User: The target is a DUF4363 family protein from Clostridium, possibly just one domain of it. The binder is a nanobody. These are the starting sequences, each numbered straight along the chain as shown.
Target: MTLGILYLVLIFIFFYYGKKNYLQKAKRINKNLEEFNLDILKTYNSLNLNNQSRLLNGLTDIESYYFNSIMDNSFPYSQNINKVQTYMFHLEEIMKKLKILKRKQIKEDSLNNKLSY
Starting nanobody: QVQLVESGGGVVQTGDSLMLSCTVSGHTSSVKTMGWFRQTPRKQREFVAAISWKNGVLIYGNSVKGRFTVSRDNAKNMVYLRMNSLKPEDTAVYFCAVITKPGRRPNLLSSYDYWGQGTQVTVSS

A model of the two together, with the target as the first chain:
């Protein structure tokens, strides 16, 4: 009889600890996601108007949804780790496109300064 | 429902500046983005500029880059379009509009749920 109660307590502890670890991981990943979204917005705002237009025209439909959700402050944060990992994949693709345009802009600005009289 | 009223249109000369205002009323808590569009006869509405309501992120159309600015006053539920260095080709009816759904593209007409009645801007030579 007491061994049955002990097994139920141990089962409860395993599920409690498993749930706690999952939620803590989701919380950490979401904090990193929030910081990444701020970096995306900062990088976008550092582009000149031409390169901002090139970014907006160069995003896929799914990338545009996530990027515009950052801009309009409606990003769909989630406690589901799989959803957060999917978000990170799309956001990394957006950041790659931003960084390409930023490097192009820095190169263009450097060349224009050389050609100035 | 969201209601929009534009003001500040008029007749000006080439090179002048003009500031349009848009007052937002009704269910303003749903507003994500404010946009400005313009239309000449026999053409579809052209995107001018947009600003996100909470973050203040700015998007400008190609034909107005460097000349127009958008600003907001969230306390007054107002958005402004300051137009500098006006040209005759800027002559149009100017509309303000709002997006209430998340993640929509601010430069597409189909993104906007509510529209104002428009205000005429005429730029003479």
């Amino acid at each position: 009889m007491t061994l049955g109660i002990l097994y139920l307590v141990l089962i409860f502890i395993f599920f409690y600890y498993g749930k706690k670890n999952y939620l803590q991981k989701a919380k950490r990943i979401n904090k990193n996601l929030e910081e990444f979204n701020l970096d995306i917005l900062k990088t976008y705002n550092s582009l000149n108007l031409n390169n901002q237009s090139r970014l907006l025209n160069g995003l896929t439909d799914i990338e545009s949804y996530y990027f515009n959700s950052i801009m309009d402050n409606s990003f769909p944060y989630s406690q589901n780790i799989n959803k957060v990992q999917t978000y990170m994949f799309h956001l990394e693709e957006i950041m790659k496109k931003l960084k390409i345009l930023k490097r192009k802009q820095i190169k263009e600005d450097s060349l224009n300064n050389k050609l100035s009289y | 429902q969201v209601q929009l009223v534009e003001s500040g249109g008029g007749v000006v000369q080439t090179g002048d500046s003009l500031m349009l205002s848009c007052t937002v009323s009704g269910h303003t808590s749903s507003v994500k983005t404010m946009g400005w569009f313009r239309q000449t006869p026999r053409k579809q509405r052209e995107f001018v500029a947009a600003i996100s309501w909470k973050n203040g992120v700015l998007i400008y159309g190609n034909s107005v880059k460097g000349r127009f600015t958008v600003s907001r006053d969230n306390a007054k539920n107002m958005v402004y379009l300051r137009m500098n260095s006006l040209k005759p080709e800027d002559t149009a009816v100017y509309f303000c509009a709002v997006i209430t759904k998340p993640g929509r593209r601010p430069n597409l007409l189909s993104s906007y749920d509510y529209w104002g009645q428009g205000t005429q801007v005429t730029v003479s030579s």
What does the site look like?

Model: It is mostly helical, with short loops. Target residues Leu41, Tyr44, Leu49 and Met71 offer greasy surface, Asp61 and Asp72 bring negative charge, and Asn73 and Ser74 form a polar loop edge. In the starting nanobody, CDR1 Lys32 lies against Asp72 and Ser74. In CDR2, Ser52 and Asn55 hydrogen-bond to the target's backbone around Met71, Lys54 rests on Asn73, and Val57 and Ile59 cover Met71. In CDR3, Gly103 makes a backbone hydrogen bond to Asp72, Arg105 forms a salt bridge with Asp61, and Pro106 touches Met71. Framework Lys65 reaches Leu49 and Asn50. All of this, structures and outcomes alike, is computed by a structural model: plausible, but not confirmed by measurement.

User: Take K32H+R105S, in CDR1 and CDR3. Does this pair reduce the binder's affinity for the target?

Model: Yes, it is predicted to reduce it greatly, so the start remains the current lead. Lys32 had Asp72 and Ser74 of the target, and Arg105 had Asp61 and Ser64; the model places neither replacement reliably. Serine carries no charge to pair with Asp61, which may contribute, but the two edits can't be separated here.

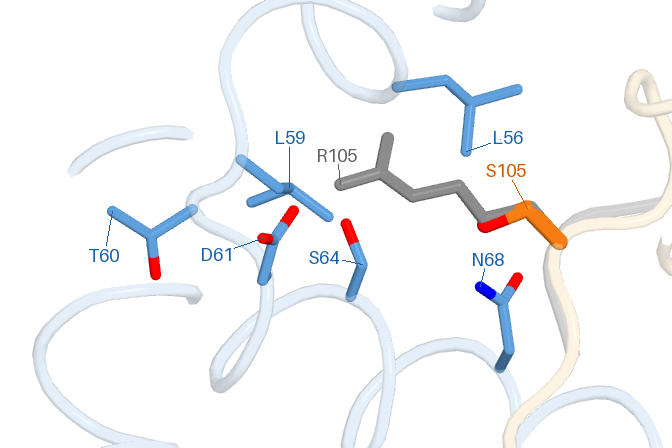
R105S, with the old side chain in gray, the new one in orange and target residues including Asp61 and Ser64 in blue. Here and below, any dashes link polar atoms that lie close in one sampled model; the description keeps to bonds found in a majority of the models.

User: Now S52N in CDR2. Is this mutant predicted to bind the target more strongly?

Model: No, it appears to bind far more weakly, and the lead is unchanged. Ser52 hydrogen-bonds to the backbone of the target's Met71. Asn52 is also polar, yet the model finds no dependable position for it; its greater bulk may be the problem.

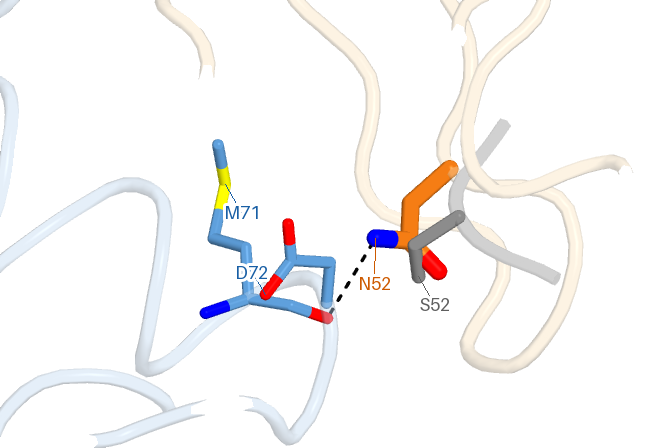
S52N beside target residues Met71 and Asp72.

User: Claim: the P102V mutant, changed in CDR3, and the current lead bind the target about equally. True or false?

Model: False; the mutant is predicted to bind much worse, and the lead stays. Pro102 only grazes the target's Tyr65, Ser69, Asp72 and Ser74, and Val102 has no trustworthy placement. Contacts this light don't explain so large a loss, though proline's rigidity may matter to the loop.

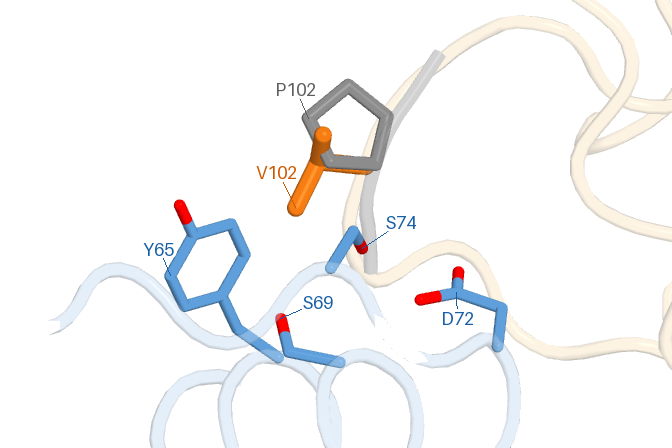
P102V near target residues Tyr65, Ser69, Asp72 and Ser74.

User: Back to CDR2. Is it true that S52L would leave binding to the target unaffected?

Model: No, binding is expected to drop sharply, so Ser52 is kept. Its hydrogen bond to Met71's backbone is not seen with Leu52, whose position is uncertain. Leucine's side chain cannot hydrogen-bond at all, a likely part of the cost.

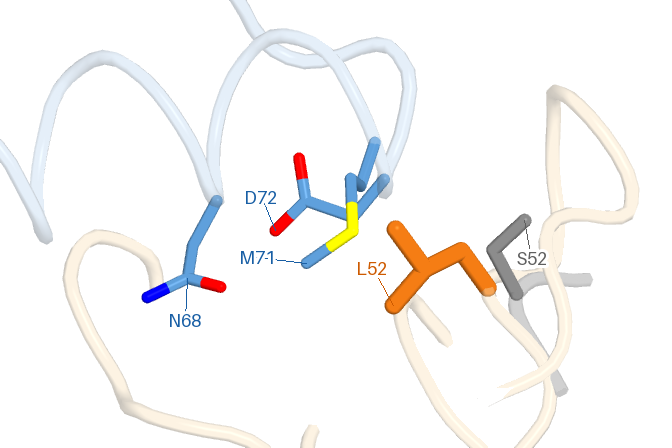
S52L, laid onto the earlier design's pose, near target residues Asn68, Met71 and Asp72.

User: Is the R105K mutant, with a CDR3 edit, a stronger binder than the current lead?

Model: No, the two are predicted to be equivalent, and the lead keeps Arg105. Lys105 retains the salt bridge with the target's Asp61 and still rests on Ser64, losing only the hydrogen bond to Ser64. The preserved positive charge probably accounts for the match.

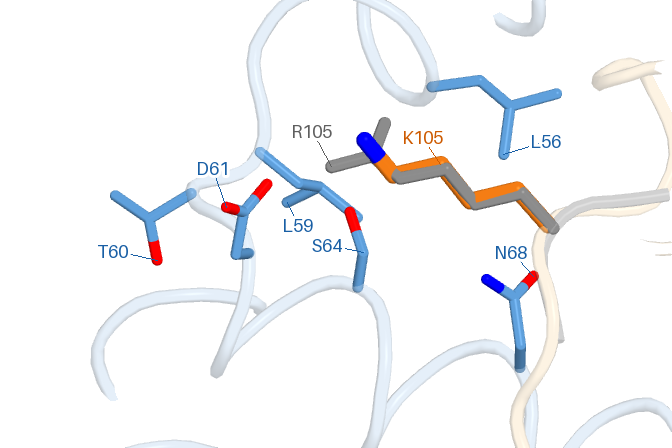
R105K with target residues including Asp61 and Ser64.

User: And P106Y, also in CDR3: does it reduce the binder's affinity for the target?

Model: Yes, it is predicted to reduce it by a wide margin, so the lead does not change. Pro106 sits against the target's Met71. Tyr106 is aromatic and could in principle do the same, but the model does not settle on a pose, perhaps because the side chain is too large for the space.

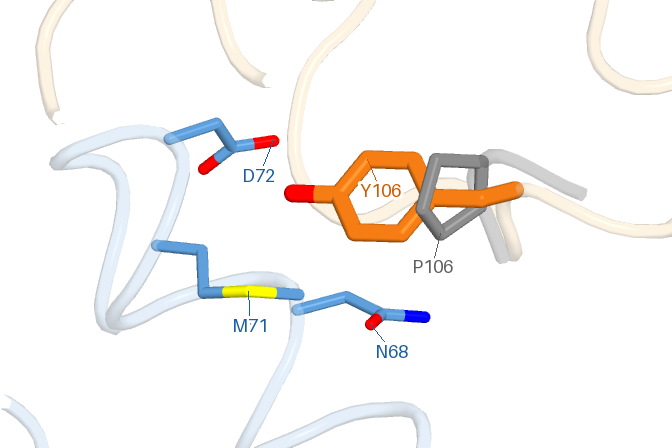
P106Y near target residues Asn68, Met71 and Asp72.

User: Consider I59A in CDR2. Is this mutant predicted to bind the target more strongly?

Model: Yes, it appears to bind more strongly, and it becomes the current lead. Ile59 covered the target's Met71; Ala59 has only slight contact with Tyr44 and Leu56. Elsewhere, Val57 now meets Tyr44, Leu58 gains a backbone hydrogen bond to Tyr44, and Asn107 hydrogen-bonds to Asn57, while Pro106 loses Met71. The smaller side chain may let the binder settle closer.

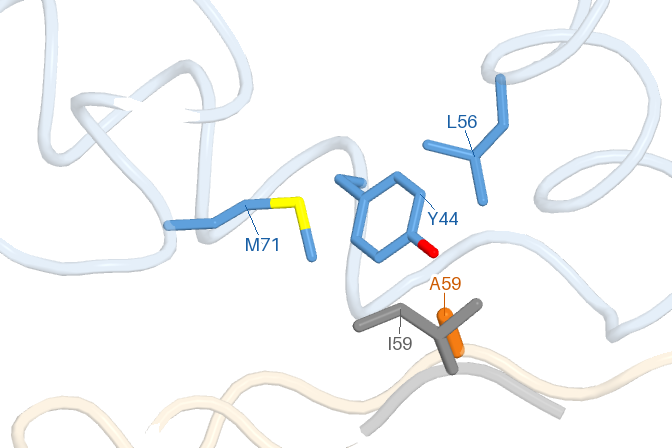
I59A near target residues Tyr44, Leu56 and Met71.

User: With Ala59 in place, claim: the K32N mutant and the current lead bind the target about equally. True or false?

Model: False; the mutant is predicted to bind far worse, and the lead holds. Lys32 in CDR1 lies along the target's Asp72 and Ser74, whereas Asn32 is not confidently placed. Asparagine is shorter and uncharged, so it probably suits acidic Asp72 less well.

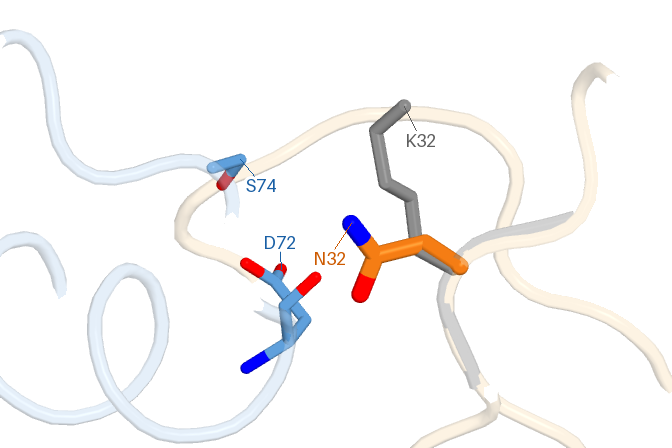
K32N, laid onto the earlier design's pose, with target residues Asp72 and Ser74.

User: Is it true that L58V, a small trim in CDR2, would leave binding to the target unaffected?

Model: No, binding is predicted to drop heavily, so Leu58 stays. The contacts don't explain why: the backbone hydrogen bond from position 58 to the target's Tyr44 is there both before and after.

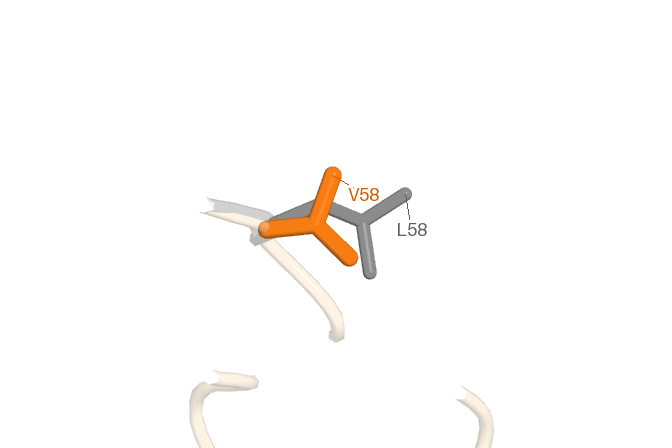
L58V, with no target residue close enough to be drawn.

User: Is the G103E+R104H mutant, with two neighboring CDR3 edits, a stronger binder than the current lead?

Model: No, it is predicted to be much weaker, and it is set aside. Gly103 makes a backbone hydrogen bond to the target's Asp72, and Arg104 lightly touches Asn68 and Asp72. Neither new residue is placed with confidence. Glutamate's negative charge near Asp72 may be unfavorable, but the pair doesn't show which edit does the harm.

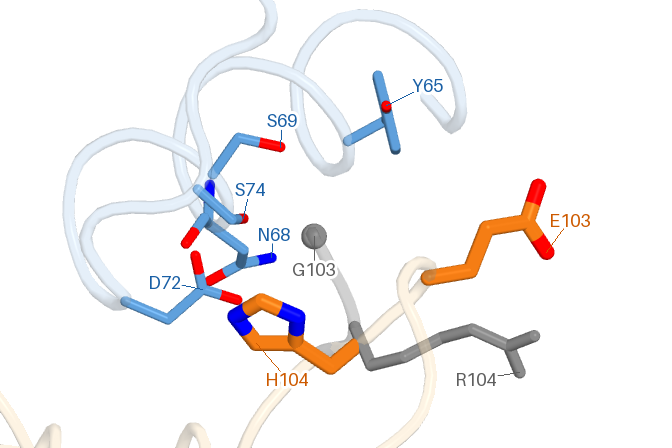
G103E+R104H, laid onto the earlier design's pose, near target residues including Asn68 and Asp72.

User: Does N107L, further along CDR3, reduce the binder's affinity for the target?

Model: Yes, the model predicts a large reduction, leaving the lead as it was. Asn107 hydrogen-bonds to the target's Asn57. Leu107 has no reliable position, and its greasy side chain could not replace that bond, which is a probable reason for the loss.

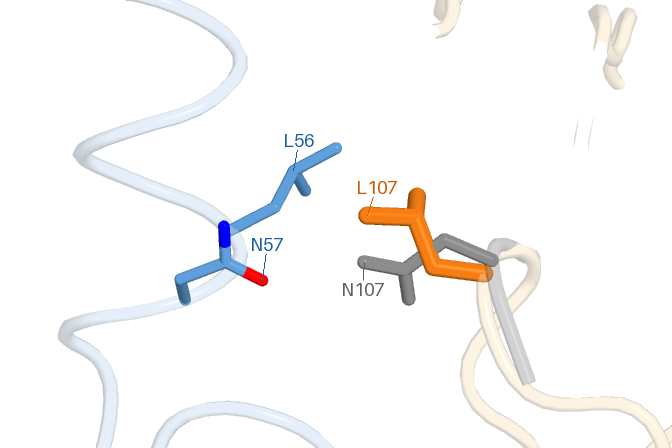
N107L, laid onto the earlier design's pose, with target residues Leu56 and Asn57.

User: Is the K54Q mutant, edited in CDR2, predicted to bind the target more strongly?

Model: No, it appears to bind far more weakly, so Lys54 remains. That lysine rests against the target's Asn73, while the model cannot fix where Gln54 goes. Glutamine is shorter and neutral, which may weaken the fit, though one packing contact hardly accounts for the size of the drop.

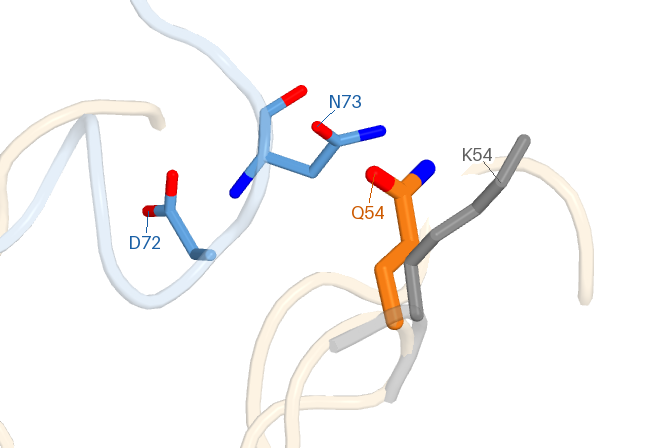
K54Q, laid onto the earlier design's pose, near target residues Asp72 and Asn73.

User: Claim: the S52T mutant and the current lead bind the target about equally. True or false?

Model: False; the mutant is predicted to bind better, and it takes over as the current lead. Thr52 keeps serine's hydrogen bond to the backbone of the target's Met71 and adds packing against Met71 and Asp72. Threonine's extra methyl group plausibly supplies that added contact.

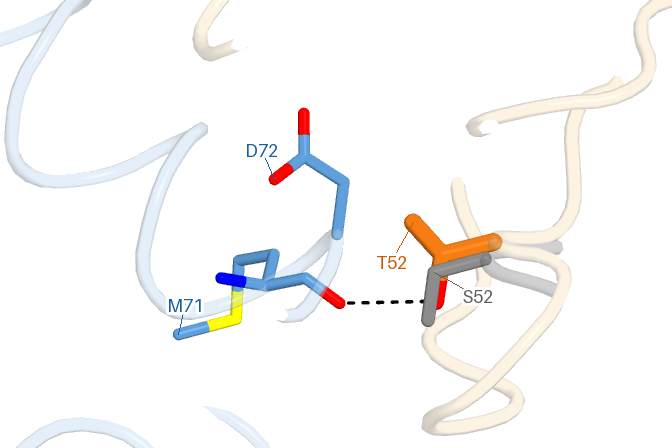
S52T with target residues Met71 and Asp72.

User: Is it true that R105H in CDR3 would leave binding to the target unaffected?

Model: No, binding is expected to fall steeply, and the lead retains Arg105. In this lead, Arg105 hydrogen-bonds to the target's Ser64 and to the backbone of Leu59 and Thr60, besides its salt bridge with Asp61. His105 has no secure pose. Histidine is shorter and often uncharged, so it is probably a poor partner for Asp61.

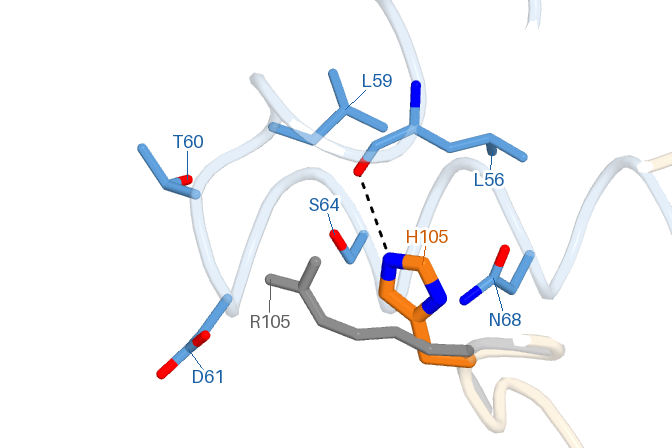
R105H near target residues including Leu59, Thr60, Asp61 and Ser64.

User: Is the P102D+R105L mutant, with both edits in CDR3, a stronger binder than the current lead?

Model: No, it is predicted to be much weaker, and nothing is carried forward. Pro102's light contacts and Arg105's network of bonds both give way to side chains the model can't place firmly. Leucine cannot form a salt bridge with the target's Asp61, a likely factor, but the separate shares of the two edits remain unknown.

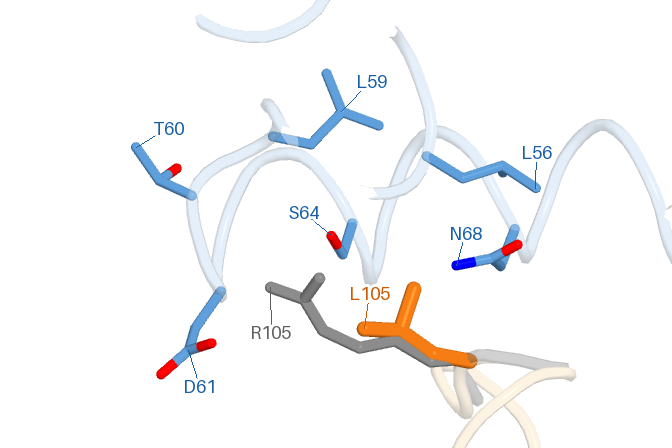
R105L, laid onto the earlier design's pose, near target residues including Asp61 and Ser64.

User: Does L58D in CDR2 reduce the binder's affinity for the target?

Model: Yes, a large reduction is predicted, so the lead still has Leu58. The backbone hydrogen bond to the target's Tyr44 is no longer seen with confidence. Asp58 swaps a greasy side chain for a charged one, which may suit this spot badly, but the contacts alone don't settle the cause.

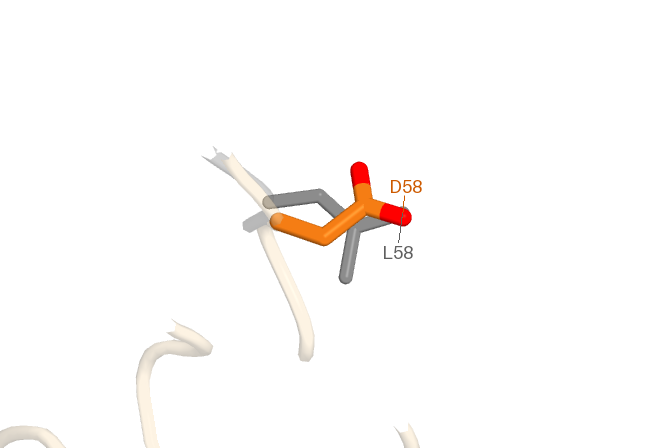
L58D, laid onto the earlier design's pose, with no target residue close enough to be drawn.

User: Is the R104D mutant, edited in CDR3, predicted to bind the target more strongly?

Model: No, it appears to bind far more weakly, and Arg104 is kept. Arg104 makes only faint contact with the target's Asn68 and Asp72, and Asp104 is not placed dependably. Reversing the charge close to acidic Asp72 probably invites repulsion.

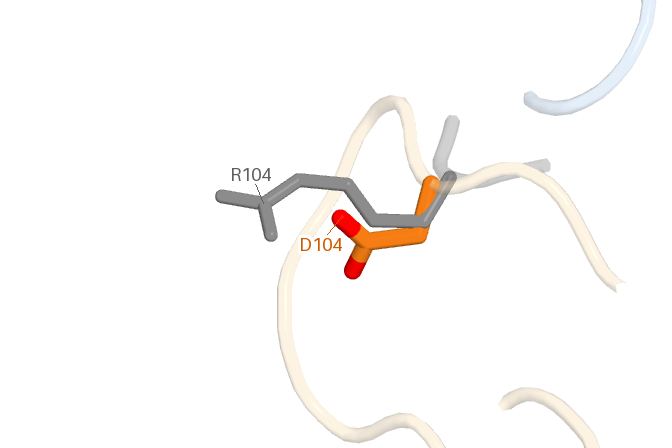
R104D, laid onto the earlier design's pose, with no target residue close enough to be drawn.

User: Claim: the V31A+N55R mutant, edited in CDR1 and CDR2, and the current lead bind the target about equally. True or false?

Model: False; the mutant is predicted to bind better, and both edits are carried forward. Position 31 has no steady target contact before or after. Asn55 hydrogen-bonded to the backbone of the target's Ile70 and Met71; Arg55 keeps the Ile70 bond, loses Met71, and gains a hydrogen bond to and packing on Asn73. Arginine's longer reach may help, but the edits were not tested apart.

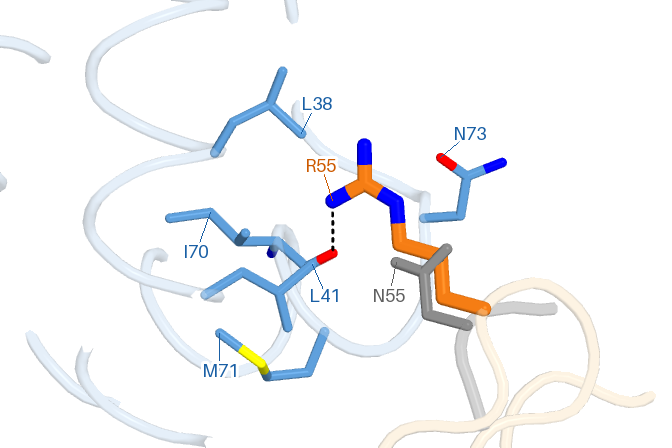
N55R near target residues including Ile70, Met71 and Asn73.

User: Which design is the overall best, and how does it compare with the start?

Model: It is this latest lead, carrying V31A, S52T, N55R and I59A, and it is predicted to bind far more strongly than the start.
Final nanobody: QVQLVESGGGVVQTGDSLMLSCTVSGHTSSAKTMGWFRQTPRKQREFVAAITWKRGVLAYGNSVKGRFTVSRDNAKNMVYLRMNSLKPEDTAVYFCAVITKPGRRPNLLSSYDYWGQGTQVTVSS

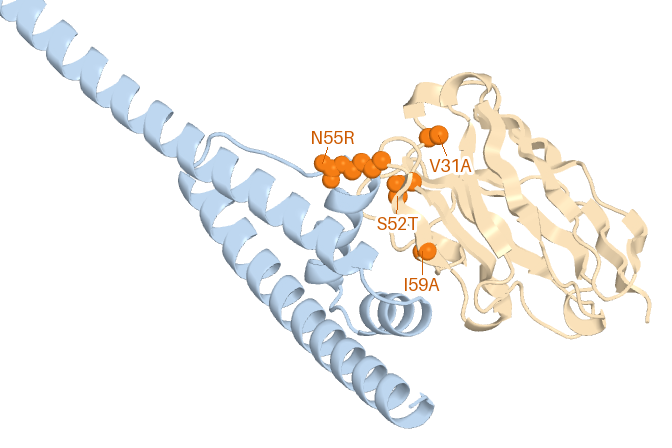
The whole final complex, with the target in pale blue, the binder in pale orange and the side chains that differ from the start as orange spheres.

User: So what does this target want from a binder?

Model: The predictions favor positive charge facing its acidic residues. Position 105 wants arginine, or lysine as a near equal in the starting design, to pair with the target's Asp61; histidine fails there, and serine and leucine fail in paired edits. Lysine is favored at 32, beside Asp72, and at 54, beside Asn73.

Position 52 wants a small hydroxyl side chain that bonds to Met71's backbone, with threonine ahead of serine and both asparagine and leucine poor. Asparagine suits 107, facing Asn57. Alanine at 59 is preferred to isoleucine, while leucine at 58 should stay, for reasons the contacts leave open. Arginine at 55 looks helpful, though it was tried only together with V31A.

What to avoid is negative charge in CDR3 near Asp72: R104D fares badly alone, while G103E and P102D do so only in pairs. The prolines at 102 and 106 also look worth keeping, since valine and tyrosine, respectively, are predicted to cost a great deal.